Editing an antibody Fv against the S4 domain protein YaaA

The binder covered a patch of the bacterial S4 domain-containing protein YaaA made up of one face of a helix, stretches of strand and several loops rich in glycine. This surface offered aliphatic side chains, exposed backbone, several glutamates and some arginine. The structures and binding outcomes described here were all computed, and no affinity measurement supported them.

Target sequence: MKIETEYIKLDSFLKAENIVASGGEAKIIIAEGGVRVNGEVETRRGRKLRPGDRVEAGGETLVVE

Starting antibody Fv: VH: QVQLVQSGAEVKKPGASVKVSCKASGYTFTVYIMNWMRQAPGQGLEWMGWILGLQGRTKYADKFQGRVTFTLDTSISTAYMELSRLRSDDTAVYYCARSNPANGGELDYWGQGTLVTVSS VL: DVVMTQSPLSLPVTLGQPASISCRSSQSVLRSNGYNELHWYLQKPGQSPQLLIYKVSNRASGVPDRFSGSGSGTDFTLKISRVEAEDVGVYYCMQGLQIPYTFGQGTKLEIK

Folding the sequences together gives this model.
Amino acid sequence: MKIETEYIKLDSFLKAENIVASGGEAKIIIAEGGVRVNGEVETRRGRKLRPGDRVEAGGETLVVE
Amino acid sequence: QVQLVQSGAEVKKPGASVKVSCKASGYTFTVYIMNWMRQAPGQGLEWMGWILGLQGRTKYADKFQGRVTFTLDTSISTAYMELSRLRSDDTAVYYCARSNPANGGELDYWGQGTLVTVSS
Amino acid sequence: DVVMTQSPLSLPVTLGQPASISCRSSQSVLRSNGYNELHWYLQKPGQSPQLLIYKVSNRASGVPDRFSGSGSGTDFTLKISRVEAEDVGVYYCMQGLQIPYTFGQGTKLEIK
């Protein structure tokens, strides 16, 4: 997904990419270790993502652009 | 105490369909992927696809596309695999196994298997 | 599809002796994060497969330390330092990087 801002928070990114339907679902999947950012498990829902960051979640690999 | 319990053995005729259930317990059902594999008698393992409770996302191996459907009933933490237009070479033990969506293919807990026999 | 090739397919071993199983993938199974998505399963007689080693070298919960895994890229090895009677079964390697996920043919370990 392409962003117009300096960054997007991880939970917002997952919702915008339709990996989750809500912030509550994002919180759960992130807390359970179901999300990787740049290959590492990320448990912080507010993790800042910038262009070039890679997110693995929901069986998908997604890039911030 | 993660546990996956599958439905019992089935005998089917060619052309029929079969629906195998996999009831999960001991974890947050909707955040883990449920994978389906099969193993023909005396043969190796074959991955059929997976389903994830978040958004009902699915992936099917191309070989089974159009014949297999995965569904969930999240109210009873149960996954289903339905295979249609059965042939004799669909005779196999069918397994469910879970994986974390961040760890592709890492199948940490398996069901006991369900024998499906297809004979004329 | 990524083809996983195991050798040997049959492995008779004397109790207490070491065993080694090779797994080769037709393509790299290295994820961009530096981990190889290569896993080993053991299917004991009459049982479901069980996870033995994940990501090449990490033992699953409850797996004895006589089991070890190594390798990278396309060439991987499972080793058992001293085979015990409970180790009998079929060992499968599996790649979890690319859909469809694929298994090796299996290596049947038997006590001779």

Residues were numbered sequentially along each chain, not by an antibody convention. In the starting model, heavy-chain CDR-H1 lay against the target helix, CDR-H2 spanned the target loops around Val20 and Gly58, and CDR-H3 reached target Gly34 to Arg36. Light-chain CDR-L1 met target Gly39 and Glu56. Each trial was built on, and compared with, the best design so far, called the incumbent.

Trial 1 made the light-chain edit Arg31Lys in CDR-L1, which was predicted to strengthen binding. Lysine kept the salt bridge that arginine had formed with target Glu56 and also rested against that residue. Hydrogen bonds appeared from light-chain Asn33 to target Glu56, from heavy-chain Thr28 to target Glu32, and between the backbones of heavy-chain Pro101 and target Gly59. Those from heavy-chain Ala102 to target Arg36 and from light-chain Asn33 to target Gly39 were lost. The shorter cation may have let the Fv settle into a better fit. This variant became the incumbent.

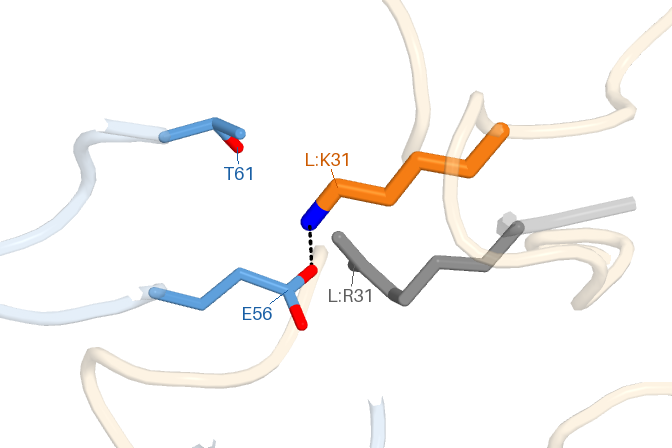
Light-chain Arg31Lys beside target Glu56 and Thr61, with the old side chain in gray, the new one in orange and target residues in blue. Throughout, dashed lines are the polar contacts of just the one model drawn; the text follows the consensus of the predictions, so the two can differ.

Trial 2 paired heavy-chain Leu54Asp with heavy-chain Ala102Arg and ranked far worse. Leu54, in CDR-H2, had leaned on target Glu25 and Ile29, while Ala102, in CDR-H3, had fitted against target Gly34, Val35 and Arg36. The variant could not be placed reliably on the target. Each edit put a charge near a like charge, so either could have been responsible.

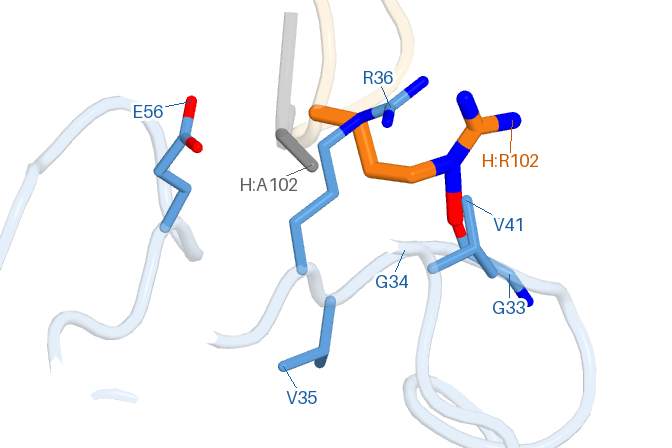
Heavy-chain Ala102Arg with target Gly34, Val35, Arg36 and Glu56.

For heavy-chain Gln55Val, the CDR-H2 edit of trial 3, the predicted effect was negative. Glutamine had stretched along target Ile19, Val20 and Ala21, whereas valine reached only Ile19 and Val20. Added hydrophobicity apparently did not make up for the shorter reach of a branched side chain.

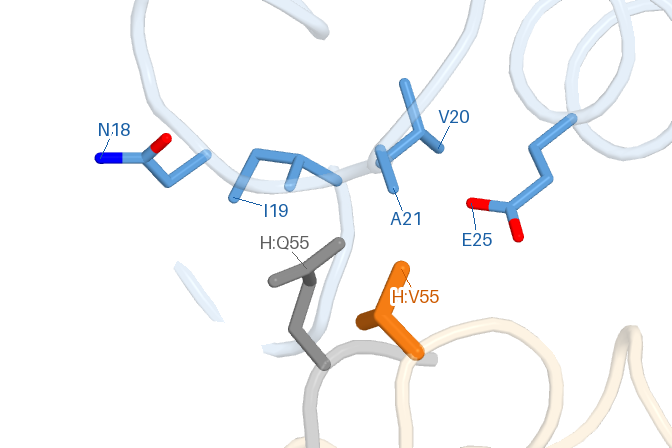
Heavy-chain Gln55Val next to the target loop from Asn18 to Ala21.

Trial 4 combined heavy-chain Val31Gln and Asn100Asp, and was predicted to diminish binding greatly. In the incumbent, Val31 of CDR-H1 touched target Ile29 and Glu32, and Asn100 of CDR-H3 formed a hydrogen bond with the backbone of target Gly33. No dependable complex emerged for the variant. Glutamine would make a nonpolar contact larger and more polar, and aspartate cannot donate a hydrogen bond as asparagine can, but the trial did not separate these effects.

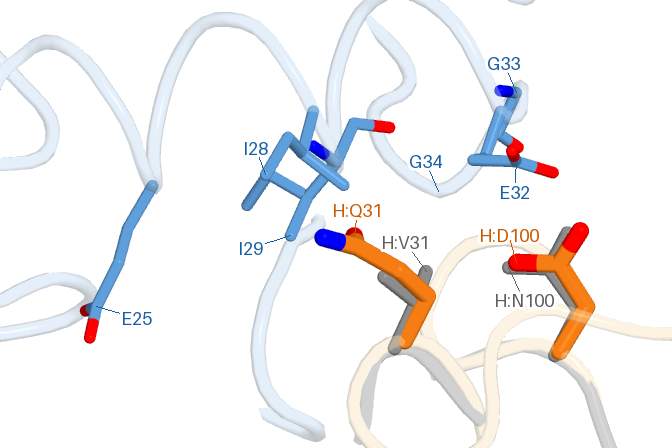
Heavy-chain Val31Gln and Asn100Asp laid onto the earlier design's pose, near target Ile29, Glu32 and Gly33.

Heavy-chain Val31Asn, made alone in trial 5, ranked far worse. Where valine had met target Ile29 and Glu32, the asparagine variant had no trustworthy binding geometry. Because the two side chains are similar in size, the result suggested that this part of the target helix favored a nonpolar partner, a reading also compatible with trial 4.

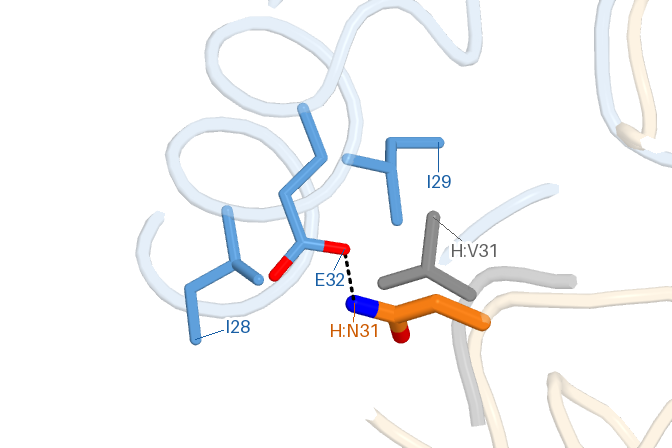
Heavy-chain Val31Asn facing target Ile28, Ile29 and Glu32.

In trial 6, heavy-chain Asn100Glu was predicted to weaken binding. The hydrogen bond to the backbone of target Gly33 gave way to glancing contact with target Gly33 and Arg36. Heavy-chain Pro101 gained a contact with target Gly34, but heavy-chain Asn103 lost its hydrogen bond to target Arg36, and heavy-chain Leu54 and Ala102 parted from target Glu25 and Val35, respectively. A longer side chain with no donor for a backbone carbonyl probably unsettled CDR-H3.

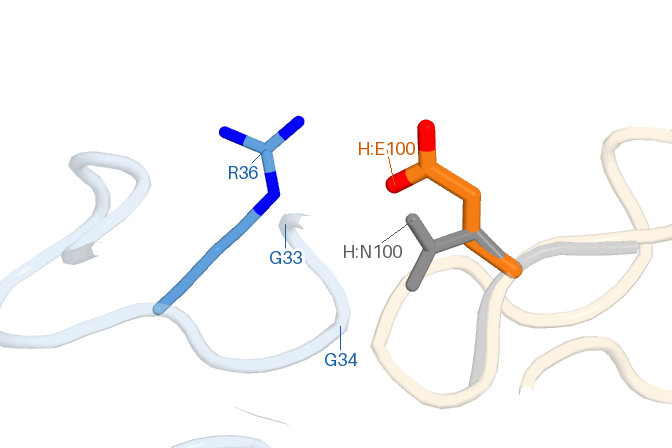
Heavy-chain Asn100Glu with target Gly33, Gly34 and Arg36.

Trial 7 introduced heavy-chain Gln55Phe, and the predicted effect was strongly negative. Glutamine had followed the target loop from Ile19 to Ala21, but with phenylalanine the position of the Fv was uncertain. A rigid aromatic ring may have been too bulky for a space that accepted a slender, flexible side chain.

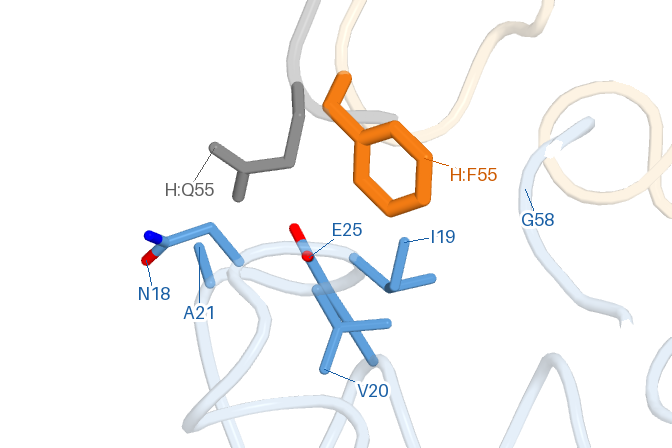
Heavy-chain Gln55Phe beside target Ile19, Val20 and Ala21.

With heavy-chain Arg57Trp in CDR-H2, trial 8 ranked far worse. Arginine had linked two parts of the target, through a hydrogen bond to the backbone of Asn18 and a salt bridge with Glu60. The variant gave no credible complex to inspect. Loss of the positive charge was a likely cause, although the bulk of tryptophan could also have mattered.

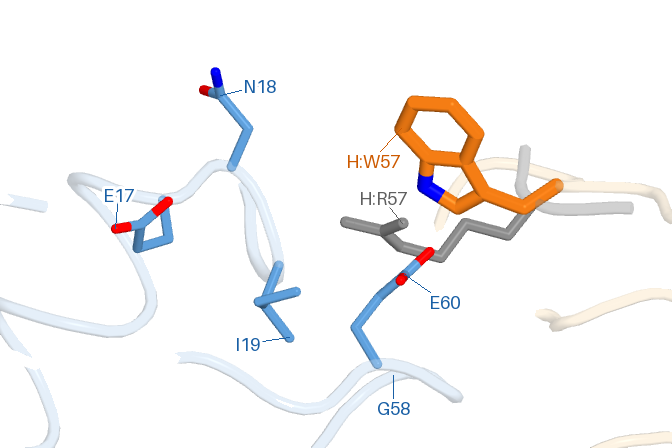
Heavy-chain Arg57Trp laid onto the earlier design's pose, near target Asn18 and Glu60.

Heavy-chain Arg57Ser and Asn103Trp, made together in trial 9, were predicted to weaken binding sharply. The edits removed the side chain that engaged target Asn18 and Glu60 and the CDR-H3 amide that bonded to target Arg36, and the binding mode was left unresolved. Serine was probably too short to stand in for arginine and lacked its charge, but its share of the loss could not be told from that of tryptophan.

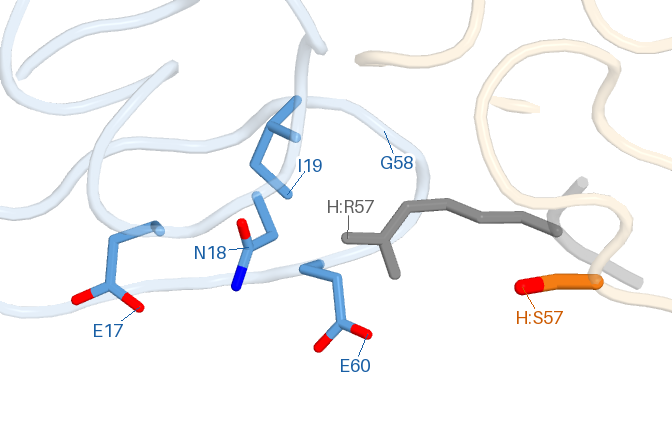
Heavy-chain Arg57Ser with target Asn18, Ile19 and Glu60.

Trial 10 joined heavy-chain Tyr32Asn to heavy-chain Asn103Glu, a pair predicted to boost binding. Position 32, in CDR-H1, only grazed target Glu32 before and after. At position 103, the hydrogen bond to target Arg36 became a salt bridge with close side-chain contact. Heavy-chain Val31 also traded target Glu32 for Ile28, and heavy-chain Ala102 lost touch with target Arg36. The new charge pair was the more plausible source of the gain, though neither edit was tested alone. Both were carried forward in the new incumbent.

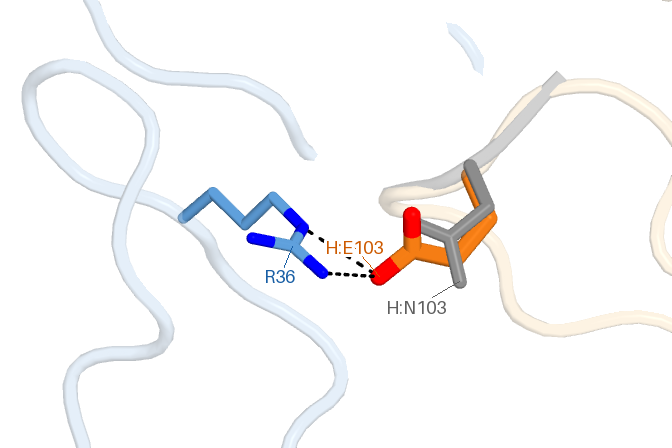
Heavy-chain Asn103Glu opposite target Arg36.

The edit in trial 11 was heavy-chain Trp50Thr, and it ranked far worse. The CDR-H2 tryptophan had lain against target Gly59, and without it the Fv found no well-defined placement. Glycine leaves its backbone open to a broad, flat ring, and threonine was presumably too small to cover that surface.

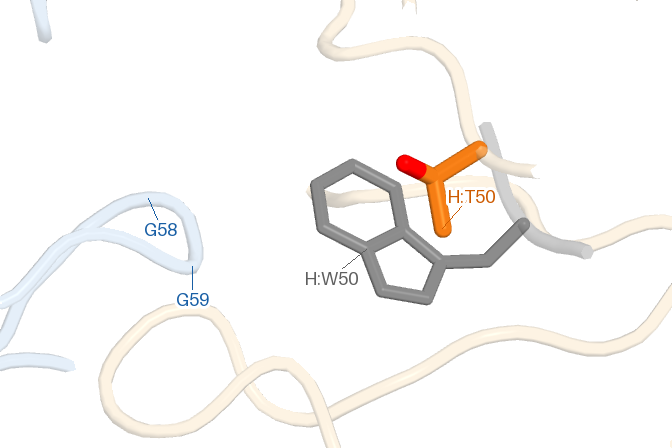
Heavy-chain Trp50Thr beside target Gly58 and Gly59.

Light-chain Ser32Lys, in trial 12, had a strongly negative predicted effect. This CDR-L1 serine had only brushed target Arg54, and the lysine variant yielded no reliable structure of the complex. So faint a contact did not itself explain the loss, though a long cation might have crowded or repelled the target arginine.

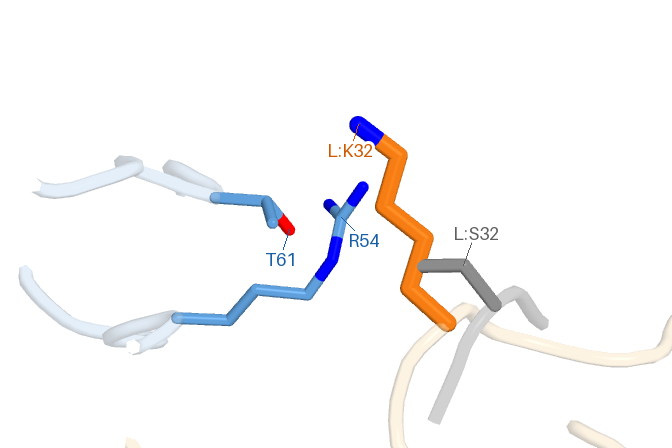
Light-chain Ser32Lys laid onto the earlier design's pose, near target Arg54 and Thr61.

Trial 13 made light-chain Asn33Ser and Lys55Glu, which together were predicted to diminish binding severely. Asn33 had touched and hydrogen-bonded to target Glu56, while Lys55 of CDR-L2 had sat near the like charge of target Arg36. Although reversing that charge might seem favorable, the variant could not be positioned with confidence. Serine may have fallen short of target Glu56, or the new glutamate may have competed with heavy-chain Glu103 near target Arg36; the cause remained open.

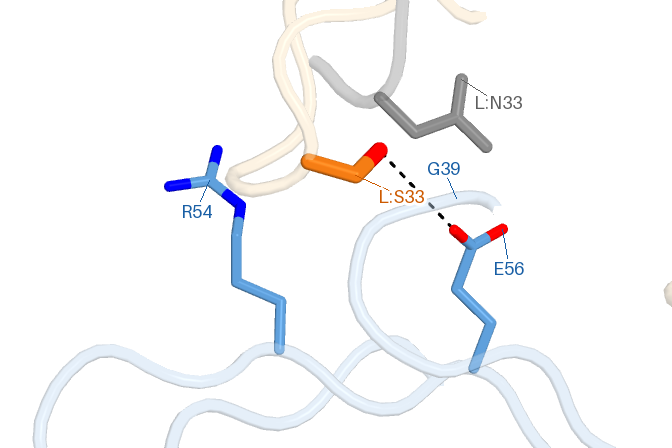
Light-chain Asn33Ser with target Gly39, Arg54 and Glu56.

In trial 14, heavy-chain Arg57Tyr ranked far worse. No convincing arrangement replaced the one in which arginine held target Asn18 and Glu60. Tyrosine can donate a hydrogen bond but offers no positive charge, so this result, like that for tryptophan, pointed to a need for a cation facing target Glu60.

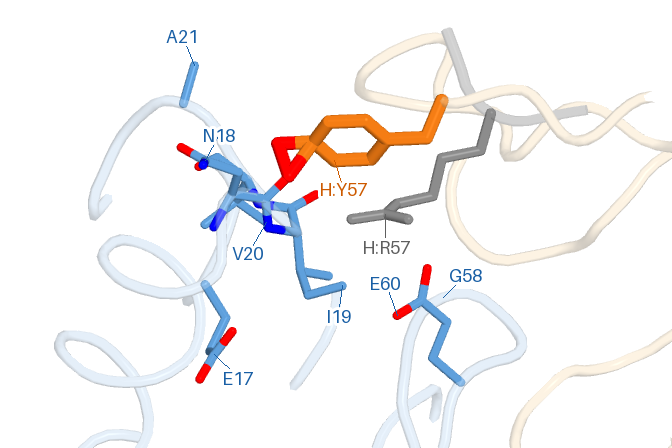
Heavy-chain Arg57Tyr among target Asn18, Ile19, Gly58 and Glu60.

For heavy-chain Gly104Pro in CDR-H3, tested in trial 15, the predicted effect was positive. Glycine had made no consistent contact, whereas the proline ring rested on target Gly59. In the same loop, heavy-chain Pro101 gained contact with target Gly34, and heavy-chain Ala102 with target Arg36 and Glu56. Besides adding nonpolar surface, proline restricts the backbone and may have held the loop in a shape suited to the target. The edit was kept in the new incumbent.

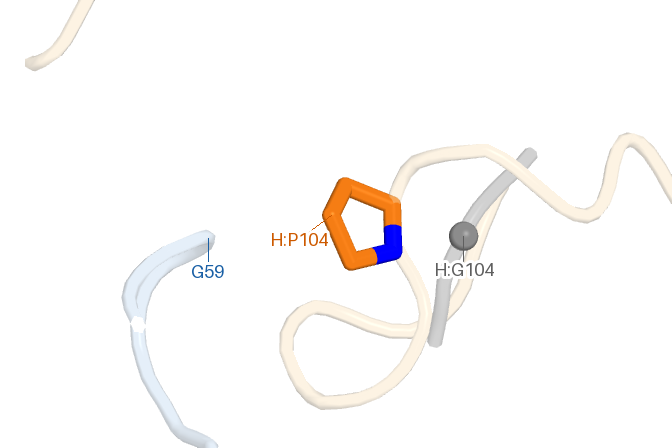
Heavy-chain Gly104Pro next to target Gly59.

Trial 16 tested heavy-chain Gln55Gly, which was predicted to weaken binding. Glutamine by then lay along the target from Asn18 to Ala21, while glycine merely skimmed target Ile19 and Glu25. Heavy-chain Val31 regained contact with target Glu32, but light-chain Asn33 lost its hydrogen bond to target Glu56. As with valine, reduced coverage of the target loop was the likely cost.

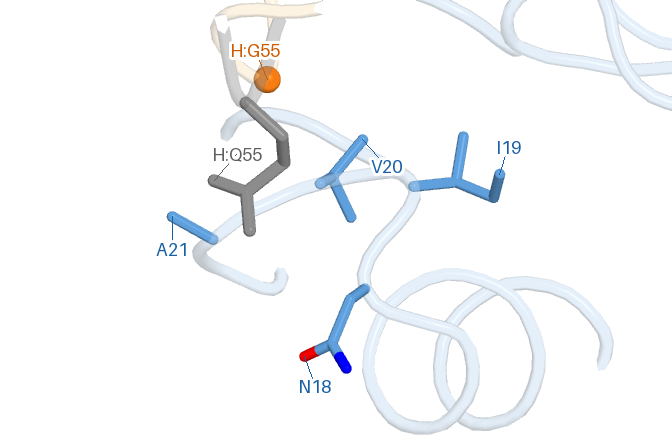
Heavy-chain Gln55Gly beside target Asn18, Ile19, Val20 and Ala21.

Heavy-chain Gln55Arg and Arg57Lys, combined in trial 17, left predicted binding essentially unchanged. Arg55 covered the same target residues as glutamine, Asn18 to Ala21. Lys57 kept the contact and salt bridge with target Glu60, while the backbone hydrogen bond moved from target Asn18 to Gly58. The pair seemed to preserve a long, flexible side chain at one position and a cation at the other, although offsetting effects could not be excluded. The incumbent was retained.

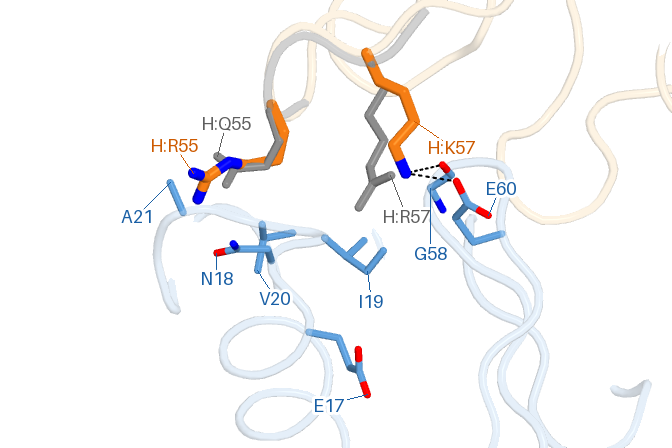
Heavy-chain Gln55Arg and Arg57Lys with target Asn18 to Ala21, Gly58 and Glu60.

Trial 18 coupled heavy-chain Leu54Ile with heavy-chain Arg57Pro and ranked far worse. Leucine had touched target Ile29, but isoleucine found no lasting partner. Proline still met target Glu60, without the salt bridge or the hydrogen bond to target Asn18, and heavy-chain Gln55 came away from target Ile19 and Val20. Heavy-chain Thr28 shifted its packing from target Glu32 to Ile28, and new hydrogen bonds from heavy-chain Asn100 and Ala102 to the target backbone did not compensate. Lost charge and a distorted CDR-H2 were plausible causes, with neither edit isolated.

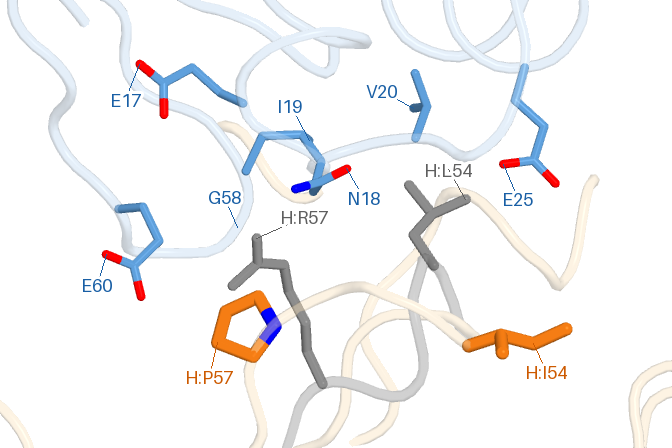
Heavy-chain Arg57Pro and Leu54Ile near target Asn18, Val20, Glu25 and Glu60.

The best design overall was the incumbent from trial 15, which carried light-chain Arg31Lys and heavy-chain Tyr32Asn, Asn103Glu and Gly104Pro. It ranked far better than the starting design, and its interface was predicted with confidence.

Final antibody Fv: VH: QVQLVQSGAEVKKPGASVKVSCKASGYTFTVNIMNWMRQAPGQGLEWMGWILGLQGRTKYADKFQGRVTFTLDTSISTAYMELSRLRSDDTAVYYCARSNPAEPGELDYWGQGTLVTVSS VL: DVVMTQSPLSLPVTLGQPASISCRSSQSVLKSNGYNELHWYLQKPGQSPQLLIYKVSNRASGVPDRFSGSGSGTDFTLKISRVEAEDVGVYYCMQGLQIPYTFGQGTKLEIK

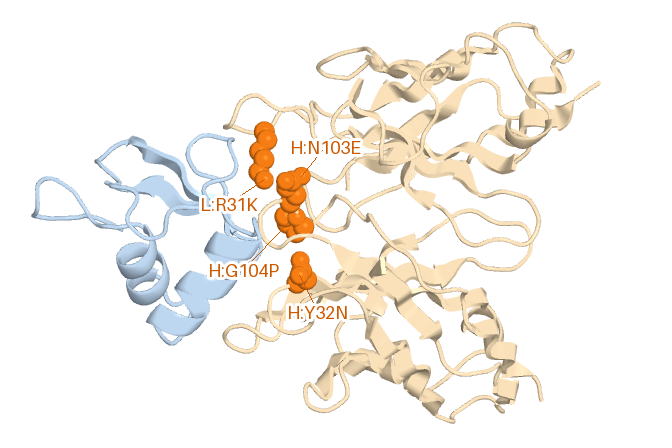
The whole final complex, with the target in pale blue, the binder in pale orange and the side chains that differ from the start as orange spheres.

Taken together, the predictions favored a binder that met this target's charged residues with opposite charges. Target Glu60 called for a cation at heavy-chain 57, alongside heavy-chain Lys59; arginine served, as did lysine in the company of Gln55Arg. Target Arg36 paired with glutamate at heavy-chain 103, an edit assessed only with Tyr32Asn. Beside target Glu56, lysine was preferred to arginine at light-chain 31, although the final model showed contact there without a salt bridge. Hydrogen bonds ran from light-chain Asn33 and Tyr35 to target Glu56 and Glu40, and from heavy-chain Thr28 and Asn100 to target Glu32 and the Gly33 backbone, respectively.

The predictions also favored close nonpolar cover of target Gly58 and Gly59 by heavy-chain Trp50, Leu52, Pro101 and Pro104, aliphatic side chains at heavy-chain 31 and 54 against the target helix, and a long, flexible side chain at heavy-chain 55. In the heavy chain, they argued against shrinking Trp50, making Val31 polar, acidifying Asn100, removing the charge at position 57, and placing a short or aromatic residue at position 55. New cations near the target's arginines also appeared best avoided, directly so at light-chain 32 and more tentatively at heavy-chain 102, where the best design kept a compact alanine.